Designing a minibinder against a Trichoplax phosphatase

The target is the low molecular weight phosphotyrosine protein phosphatase from Trichoplax.

Target sequence: MAFTGLNFLKRKKKKSPKYSVMFVCAVNIQRSPMAEAIFYHLVEQRSELNKWDIASSGVSSEATHQQPVSPCTITVLEDNHIKPRLHPSRKLCHDDFKRYRYILCMDEDNLRLAKEKLPHGCKAKVELLGNYDPKGERIVVDPIFDCNDWNAFDPNNPAIIINPRLGNLSDYEHVFQQCWRSCNTFLDFVTGQKA

Starting binder sequence: MSKRDARFYETILEFYAEYFKEYPEFVEKVLELLENAGEMSNPEIAKLIDKIVSKTDDPDKKRYFKRYLYQLAAAVKHKAEKEKKQ

Computed backbone of the complex, before any changes:
Amino acid sequence: MAFTGLNFLKRKKKKSPKYSVMFVCAVNIQRSPMAEAIFYHLVEQRSELNKWDIASSGVSSEATHQQPVSPCTITVLEDNHIKPRLHPSRKLCHDDFKRYRYILCMDEDNLRLAKEKLPHGCKAKVELLGNYDPKGERIVVDPIFDCNDWNAFDPNNPAIIINPRLGNLSDYEHVFQQCWRSCNTFLDFVTGQKA
Amino acid sequence: MSKRDARFYETILEFYAEYFKEYPEFVEKVLELLENAGEMSNPEIAKLIDKIVSKTDDPDKKRYFKRYLYQLAAAVKHKAEKEKKQ
């Protein structure tokens, strides 16, 4: 039988983008979608989207559950006039190390787990996003908005759950500022612009 | 409601309807939170979320629904607070 489909795709292969980056956190619902959206925006403002392959993923098995991007991440991006890049969560896989020249992790645990997955001989650069932060804040900490923080209540009085941070997105705003600074510096570094 | 606020709510409903399609009462509660959480107390929000979450047997989905709903409530309260300052 004919294998024209595979041969046809090989003949029609388009050139790869000049640049590529994947942002990585644990679950791919909060920090790495934030960084992805910011970086996409910065590249778009330079009219260079056609030169870039930009994505995000997570190192935790929880990332496989195709979870939606956090409403808090969406809100902070929109507060700063940046369009969110909406996709379900996905796990960092071996093909990503071949596809993306830069794998930029949010914290040390993300970095360690990503490096454990890095194939031998692969040339992808796996590093912290915060290494590019001119203020030296190397670690983008997981914004603490977790069901466990919310569940600090007495089980004998279940009508009362108090979370003093409900409506306060300051941890997400801090992630935004860290990602903004690091993404700007990273973009200039990789493209050789505005050194 | 501003144009940006309307787009936010449309994004929430469109993006997440497929994720929660097997739980139609969840979508109804997302709408209730979008409409009301800015005026609800934290205990009222918690009671609503516990009601929704108690209806699923899958422990992973229960955890994910709870996280999502609390984050949604936080976002709505944040937006309401910003509108009061304008």
């Amino acid at each position: 039988m004919a294998f024209t489909g595979l041969n046809f795709l090989k003949r029609k292969k388009k050139k790869s983008p000049k640049y590529s980056v994947m942002f990585v956190c644990a679950v791919n619902i909060q920090r790495s979608p934030m960084a992805e959206a910011i970086f996409y925006h910065l590249v778009e403002q330079r009219s260079e989207l056609n030169k870039w392959d930009i994505a995000s993923s997570g190192v935790s098995s929880e990332a496989t559950h195709q979870q939606p991007v956090s409403p808090c991440t969406i809100t902070v991006l929109e507060d700063n006039h940046i369009k969110p890049r909406l996709h379900p969560s996905r796990k960092l896989c071996h093909d990503d190390f071949k596809r993306y020249r830069y794998i930029l992790c949010m914290d040390e645990d993300n970095l360690r787990l990503a490096k454990e997955k890095l194939p031998h001989g692969c040339k992808a650069k796996v590093e912290l996003l915060g290494n590019y932060d001119p203020k030296g804040e190397r670690i983008v900490v997981d914004p603490i908005f977790d069901c466990n923080d919310w569940n600090a209540f007495d089980p004998n009085n279940p009508a009362i759950i108090i979370n003093p941070r409900l409506g306060n997105l300051s941890d997400y705003e801090h992630v935004f500022q860290q990602c903004w600074r690091s993404c700007n510096t990273f973009l200039d570094f990789v493209t050789g612009q505005k050194a | 409601m501003s144009k940006r606020d309307a787009r936010f709510y449309e994004t929430i409903l469109e993006f997440y309807a497929e994720y929660f399609k097997e739980y139609p009462e969840f979508v109804e509660k997302v709408l209730e939170l979008l409409e009301n959480a800015g005026e609800m107390s934290n205990p009222e929000i918690a009671k609503l979320i516990d009601k929704i979450v108690s209806k699923t047997d899958d422990p992973d989905k229960k955890r994910y629904f709870k996280r999502y709903l609390y984050q949604l409530a936080a976002a709505v309260k944040h937006k309401a607070e910003k509108e009061k300052k304008q």

All structures and binding outcomes described here come from computation, and none has been measured.

Q: In trial 1, the starting design is the parent, meaning the best design so far. What does Phe15Leu do in the binder's first helix?

A: The design is expected to bind about as well as the parent, which stays. Phe15 rests against the target's Pro68, Leu86, His87 and Pro88, while the smaller leucine only grazes this area. Losing that contact costs little, which suggests the phenylalanine ring contributes only modestly here.

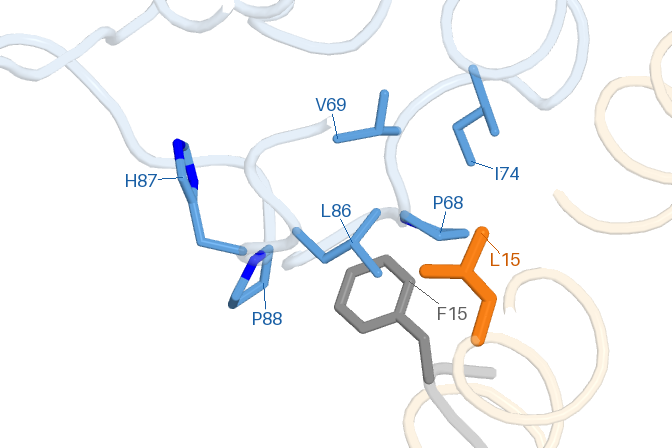
Phe15Leu near target Pro68, Leu86, His87 and Pro88, with the old side chain gray, the new one orange and target residues blue. In every panel, a dashed line is a polar contact in that particular model; the text follows the consensus of the predictions, so the two can differ.

Q: Trial 2 makes Phe15Tyr. How does it fare?

A: This is expected to be a stronger binder, and it becomes the parent. Tyr15 trades contact with the target's His87 and Pro88 for Val69 and Ile74, keeps Pro68 and Leu86, and hydrogen bonds to the Val69 backbone. Tyrosine probably suits this spot because its ring covers nonpolar side chains while its hydroxyl can pair with exposed loop backbone.

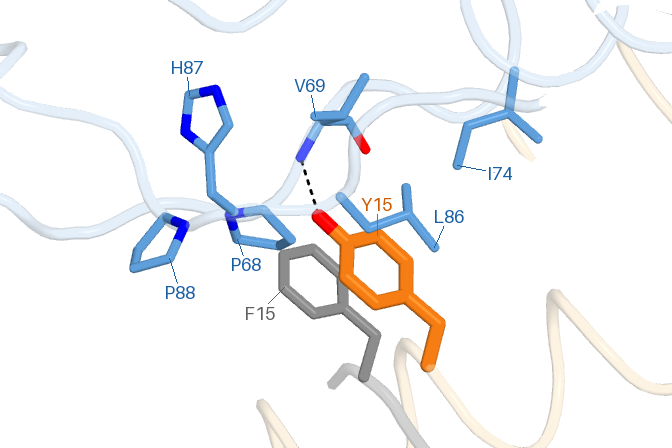
Phe15Tyr beside target Pro68, Val69, Ile74 and Leu86.

Q: What follows from Gln71Trp and Lys79Tyr, both in the binder's fourth helix, in trial 3?

A: A weaker binder is expected, so the parent stays. Gln71 hydrogen bonds to the target's Gln30, Ser70, Tyr172 and the Cys72 backbone. Tryptophan occupies the same site and reaches target Ile29, but makes none of those bonds. Tyr79 lies against target Thr75, giving up the lysine's salt bridge to target Asp79. Either loss of polar pairing could be responsible.

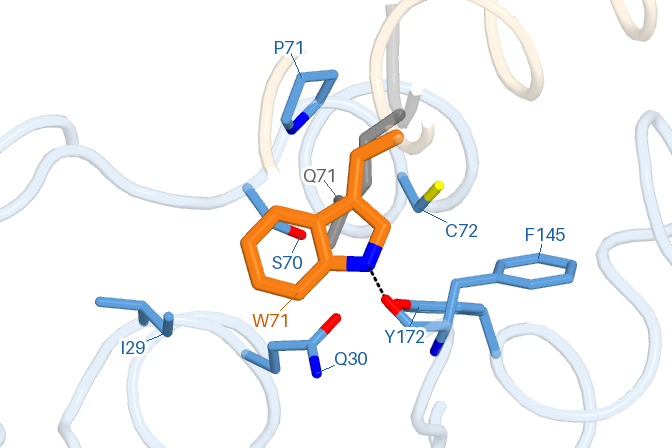
Gln71Trp among target Gln30, Ser70, Cys72 and Tyr172.

Q: Trial 4 combines Tyr68Ala and Ala74Ser in the fourth helix. What is the result?

A: The pair is expected to give a far weaker binder and is dropped. Tyr68 covers the target's Pro68 and Pro71 and hydrogen bonds to the Pro68 backbone, whereas alanine just brushes Pro71. Ser74 gains a hydrogen bond to the target's Gly167 backbone but loses the alanine's contact with Phe145 and Leu166. Both changes give up nonpolar contact, a likely cost that cannot be divided between them.

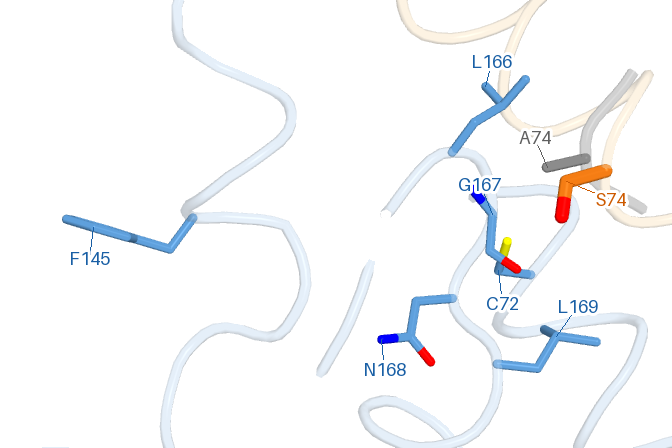
Ala74Ser near target Phe145, Leu166 and Gly167.

Q: What does Tyr68Phe do in trial 5?

A: The design is expected to be a comparable binder, and the parent is kept. Phenylalanine still sits against the target's Pro71, though the contact and backbone hydrogen bond with Pro68 are gone. In this parent, the ring alone appears sufficient.

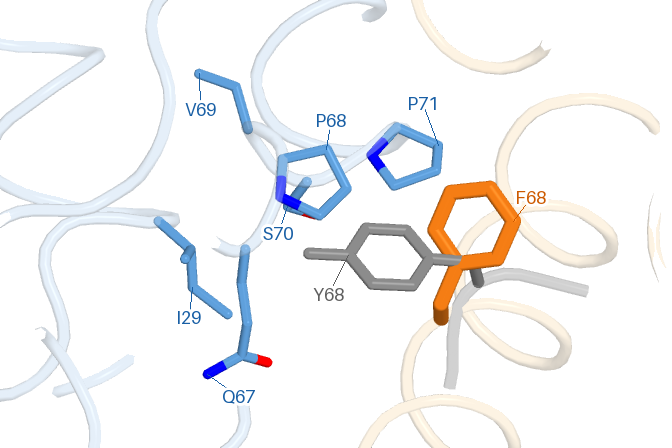
Tyr68Phe beside target Pro68 and Pro71.

Q: How do Tyr15Ser and Gln71Val fare together in trial 6?

A: They are expected to make a much weaker binder, and neither is kept. Ser15 hardly reaches the target's Pro68 and loses the tyrosine's bond to the Val69 backbone. Val71 still touches target Pro71 and Cys72, but its side chain cannot form the glutamine's hydrogen bonds. Shortening either residue could explain the decline.

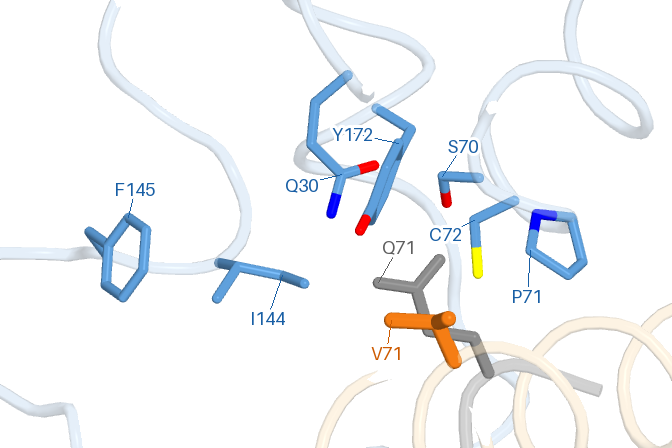
Gln71Val among target Gln30, Ser70, Pro71, Cys72 and Tyr172.

Q: Trial 7 pairs Asn42Asp, in the binder's third helix, with Tyr64Ile, in the fourth. What happens?

A: A stronger binder is expected, and both changes pass into the new parent. Asn42 touches only the target's Leu166. Asp42 also meets Trp150 and Arg165 and hydrogen bonds to the Leu166 backbone. Its negative charge may suit the nearby arginine, although no salt bridge appears. Ile64 keeps contact with target Gln67 but loses the tyrosine's contact and hydrogen bond with His65. The aspartate offers the easier explanation, but neither change is tested alone.

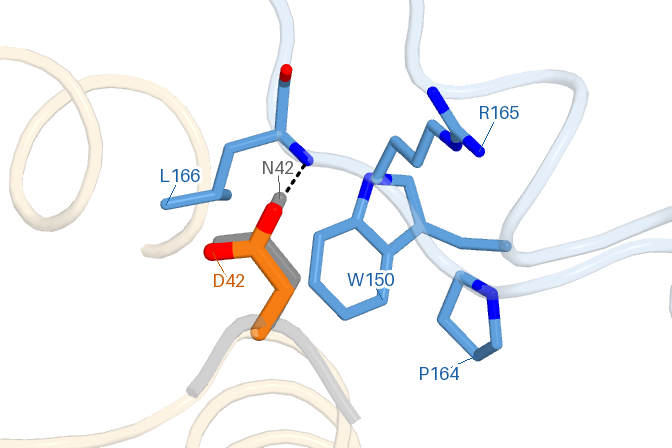
Asn42Asp beside target Trp150, Arg165 and Leu166.

Q: What does Tyr16Lys, in the first helix, do in trial 8?

A: It is expected to give a weaker binder, leaving the parent in place. Tyr16 lies against the target's Pro68 and Pro71 and hydrogen bonds to the Val69 backbone. Lysine finds no lasting partner on the target. A flexible, charged chain seems a poor substitute for a flat ring against these prolines.

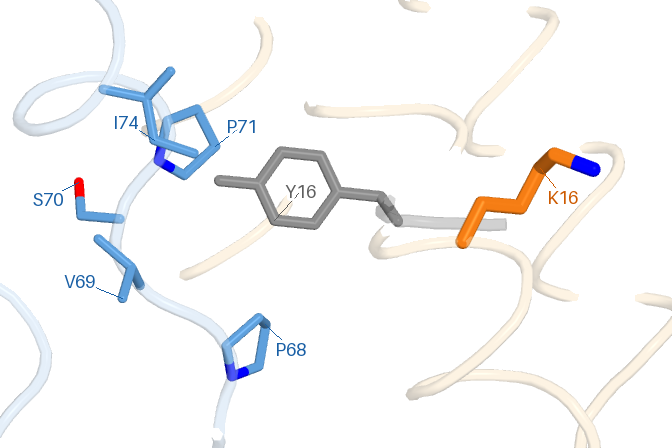
Tyr16Lys near target Pro68, Val69 and Pro71.

Q: Trial 9 makes Tyr15Phe, restoring the starting residue. How does that compare?

A: The design is expected to be a far weaker binder, so Tyr15 stays. Phenylalanine keeps contact with the target's Pro68 and Leu86 and touches Val69, but loses Ile74 and the hydrogen bond to the Val69 backbone. Together with trial 2, this points to the hydroxyl as the valuable feature.

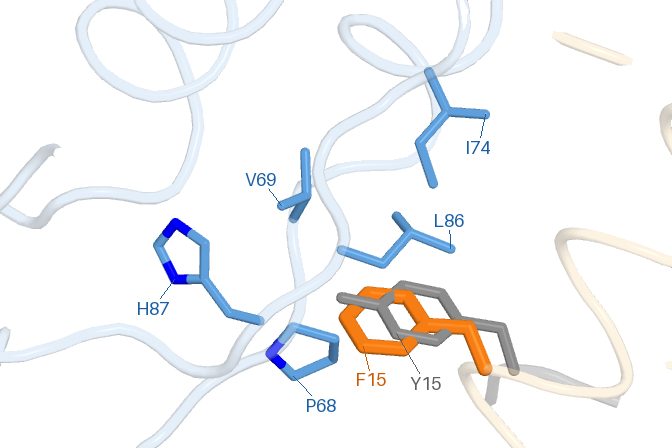
Tyr15Phe beside target Pro68, Val69, Ile74 and Leu86.

Q: What comes of Arg63Trp and Ala73Val, both in the fourth helix, in trial 10?

A: A much weaker binder is expected, and the parent stands. Arg63 forms a salt bridge with the target's Glu62, while the uncharged tryptophan rests against Asn148 instead. Val73, though larger than alanine, makes less contact with target Leu166, and valine is also less suited to helices. The lost charge pair is a plausible cause, but the valine may contribute.

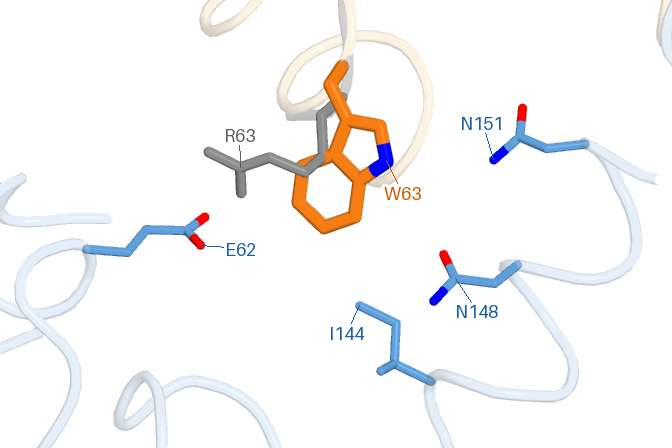
Arg63Trp near target Glu62 and Asn148.

Q: Trial 11 combines Phe8Ala, in the first helix, with Lys79Glu. What is the effect?

A: This is expected to be a far weaker binder, and it is set aside. Phe8 spreads over Ile74, Thr75 and Glu78 on a target helix, where alanine only skims Ile74. Lys79 forms salt bridges with the target's Glu78 and Asp79, while glutamate puts a negative charge beside Asp79. Lost surface contact and charge repulsion probably both matter, in unknown shares.

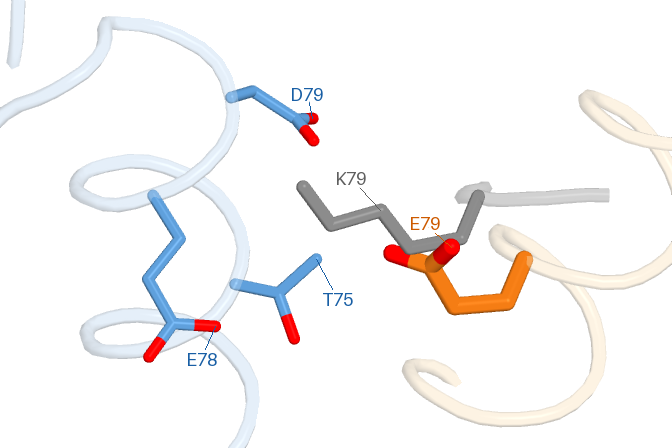
Lys79Glu facing target Thr75, Glu78 and Asp79.

Q: How does Tyr19Leu, in the first helix, fare in trial 12?

A: The change is expected to yield a much weaker binder and is not kept. Tyr19 spans the target's Pro68 and Pro88, but leucine reaches only Pro68. Aromatic rings stack well against proline, and the longer side chain may be needed to link these two loops. Binder Arg4 also loses its bonds to target Glu78, so the effect may extend along the helix.

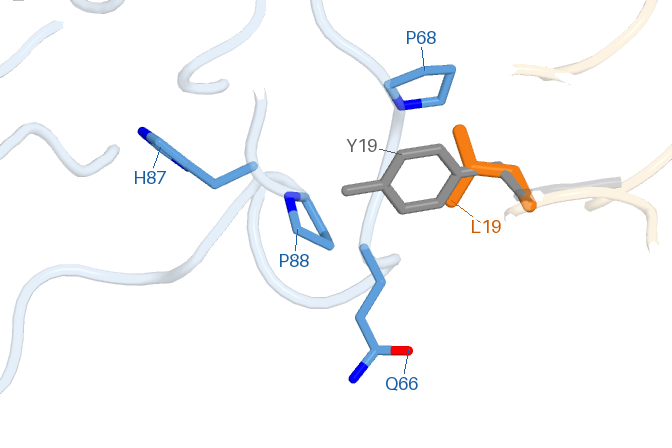
Tyr19Leu near target Pro68 and Pro88.

Q: Trial 13 makes Phe20Met in the first helix and Tyr70Phe in the fourth. What results?

A: A far weaker binder is expected, so the parent remains. Met20 loses the phenylalanine's hold on the target's Pro68. Phe70 keeps the tyrosine's contacts with target Phe145, Cys147 and Trp150 and adds Leu166. The contacts point toward position 20, but the pairing leaves the cause unsettled.

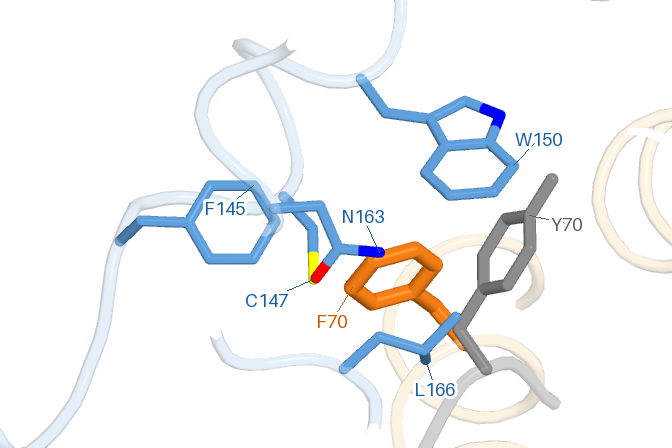
Tyr70Phe among target Phe145, Cys147, Trp150 and Leu166.

Q: What does Tyr68Phe do in trial 14, on a parent that now has Asp42 and Ile64?

A: Here it is expected to be a weaker binder, and Tyr68 stays. Phenylalanine keeps the target's Pro68 and Pro71 but loses Ser70 and the hydrogen bond to the Pro68 backbone. That bond is also lost in trial 5 at no clear cost, so its value may depend on the surrounding binder residues. The contacts do not fully explain the difference.

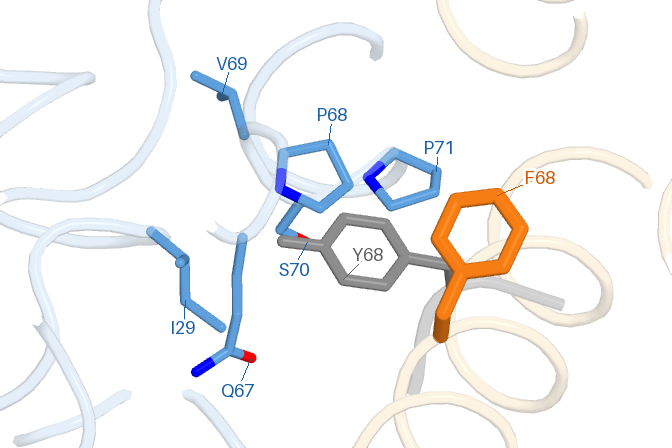
Tyr68Phe beside target Pro68, Ser70 and Pro71.

Q: What is the effect of Gln71Asn in trial 15?

A: The design is expected to be a much weaker binder, and Gln71 is retained. Asparagine has the same amide group on a chain one carbon shorter. It still hydrogen bonds to the target's Tyr172 and Cys72 backbone, but loses the bonds to Gln30 and Ser70 and the contact with Phe145. The site appears to require the right reach as well as the right chemistry.

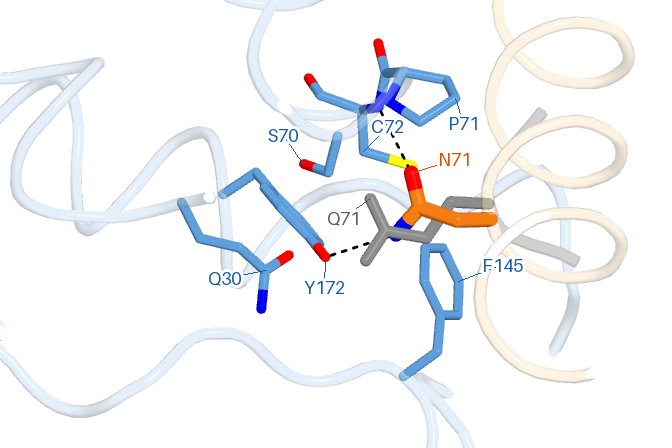
Gln71Asn among target Gln30, Ser70, Cys72, Phe145 and Tyr172.

Q: Trial 16 combines Gln71Asn with Arg67Asn, also in the fourth helix. How does the pair do?

A: A weaker binder is expected, and the parent is unchanged. Asn71 loses the same partners as before. Arg67 touches the target's Ile29, forms a salt bridge with Glu62 and hydrogen bonds to Gln67, whereas Asn67 only grazes Cys147. Yet the decline is smaller than with Gln71Asn alone. The contacts do not explain this, and the trial does not establish that Arg67 is needed.

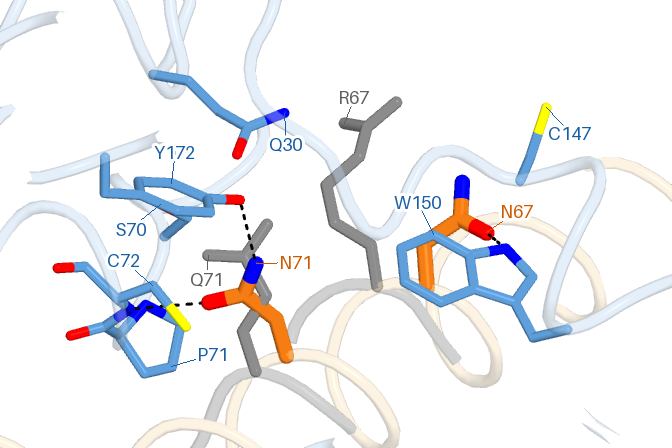
Gln71Asn and Arg67Asn near target Gln30, Ser70, Cys147 and Tyr172.

Q: What does Tyr70Lys do in trial 17?

A: It is expected to give a weaker binder, so Tyr70 stays. Lysine touches the same target residues, Phe145, Cys147 and Trp150, but a thin, charged chain probably fits this nonpolar patch less well than a ring. Nearby, binder Arg63 loses its salt bridge to target Glu62, which may add to the cost.

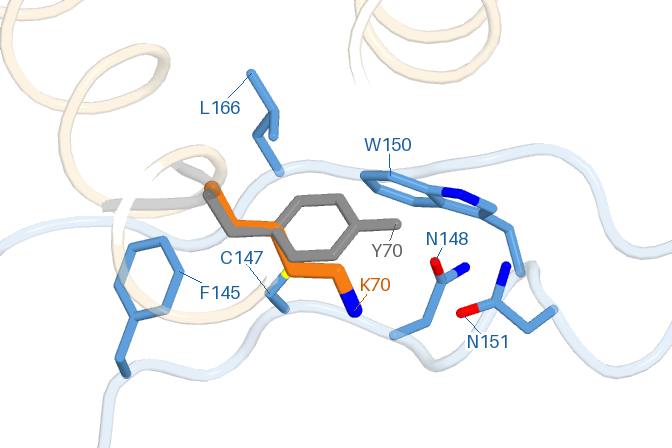
Tyr70Lys beside target Phe145, Cys147 and Trp150.

The best design overall comes from trial 7 and carries Phe15Tyr, Asn42Asp and Tyr64Ile. It is expected to be a far stronger binder than the starting design, and its interface is predicted with confidence.

Final binder sequence: MSKRDARFYETILEYYAEYFKEYPEFVEKVLELLENAGEMSDPEIAKLIDKIVSKTDDPDKKRIFKRYLYQLAAAVKHKAEKEKKQ

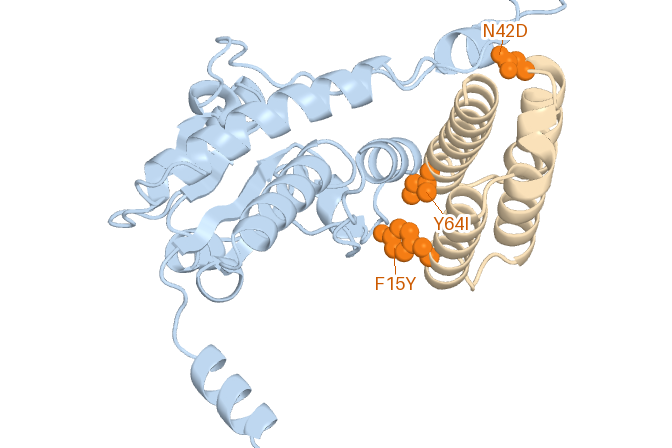
The whole final complex, with the target pale blue, the binder pale orange and the side chains that differ from the start as orange spheres.

Against this target, the predictions favor aromatic side chains around its Pro68, Pro71 and Pro88. Tyrosine is preferred at binder positions 15, 16, 19 and, depending on the parent, 68. All but Tyr19 also hydrogen bond to the target's loop backbone. At binder position 71 the predictions favor glutamine, whose amide reaches target Gln30, Ser70, Cys72 and Tyr172. At position 70 they favor tyrosine over lysine against target Phe145 and Trp150.

Support for other positions comes only from paired changes. It favors binder Asp42 near the target's Arg165 and Leu166, together with Ile64. It also favors keeping the rings of binder Phe8 and Phe20, the small Ala73 and Ala74, and positive charge at 63 and 79, facing the target's Glu62, Glu78 and Asp79. The changes to avoid, by these predictions, are removing the Tyr15 hydroxyl, shortening Gln71, replacing the rings at 16, 19 or 70 with lysine or leucine as tried here, and probably placing an acid opposite the target's Asp79.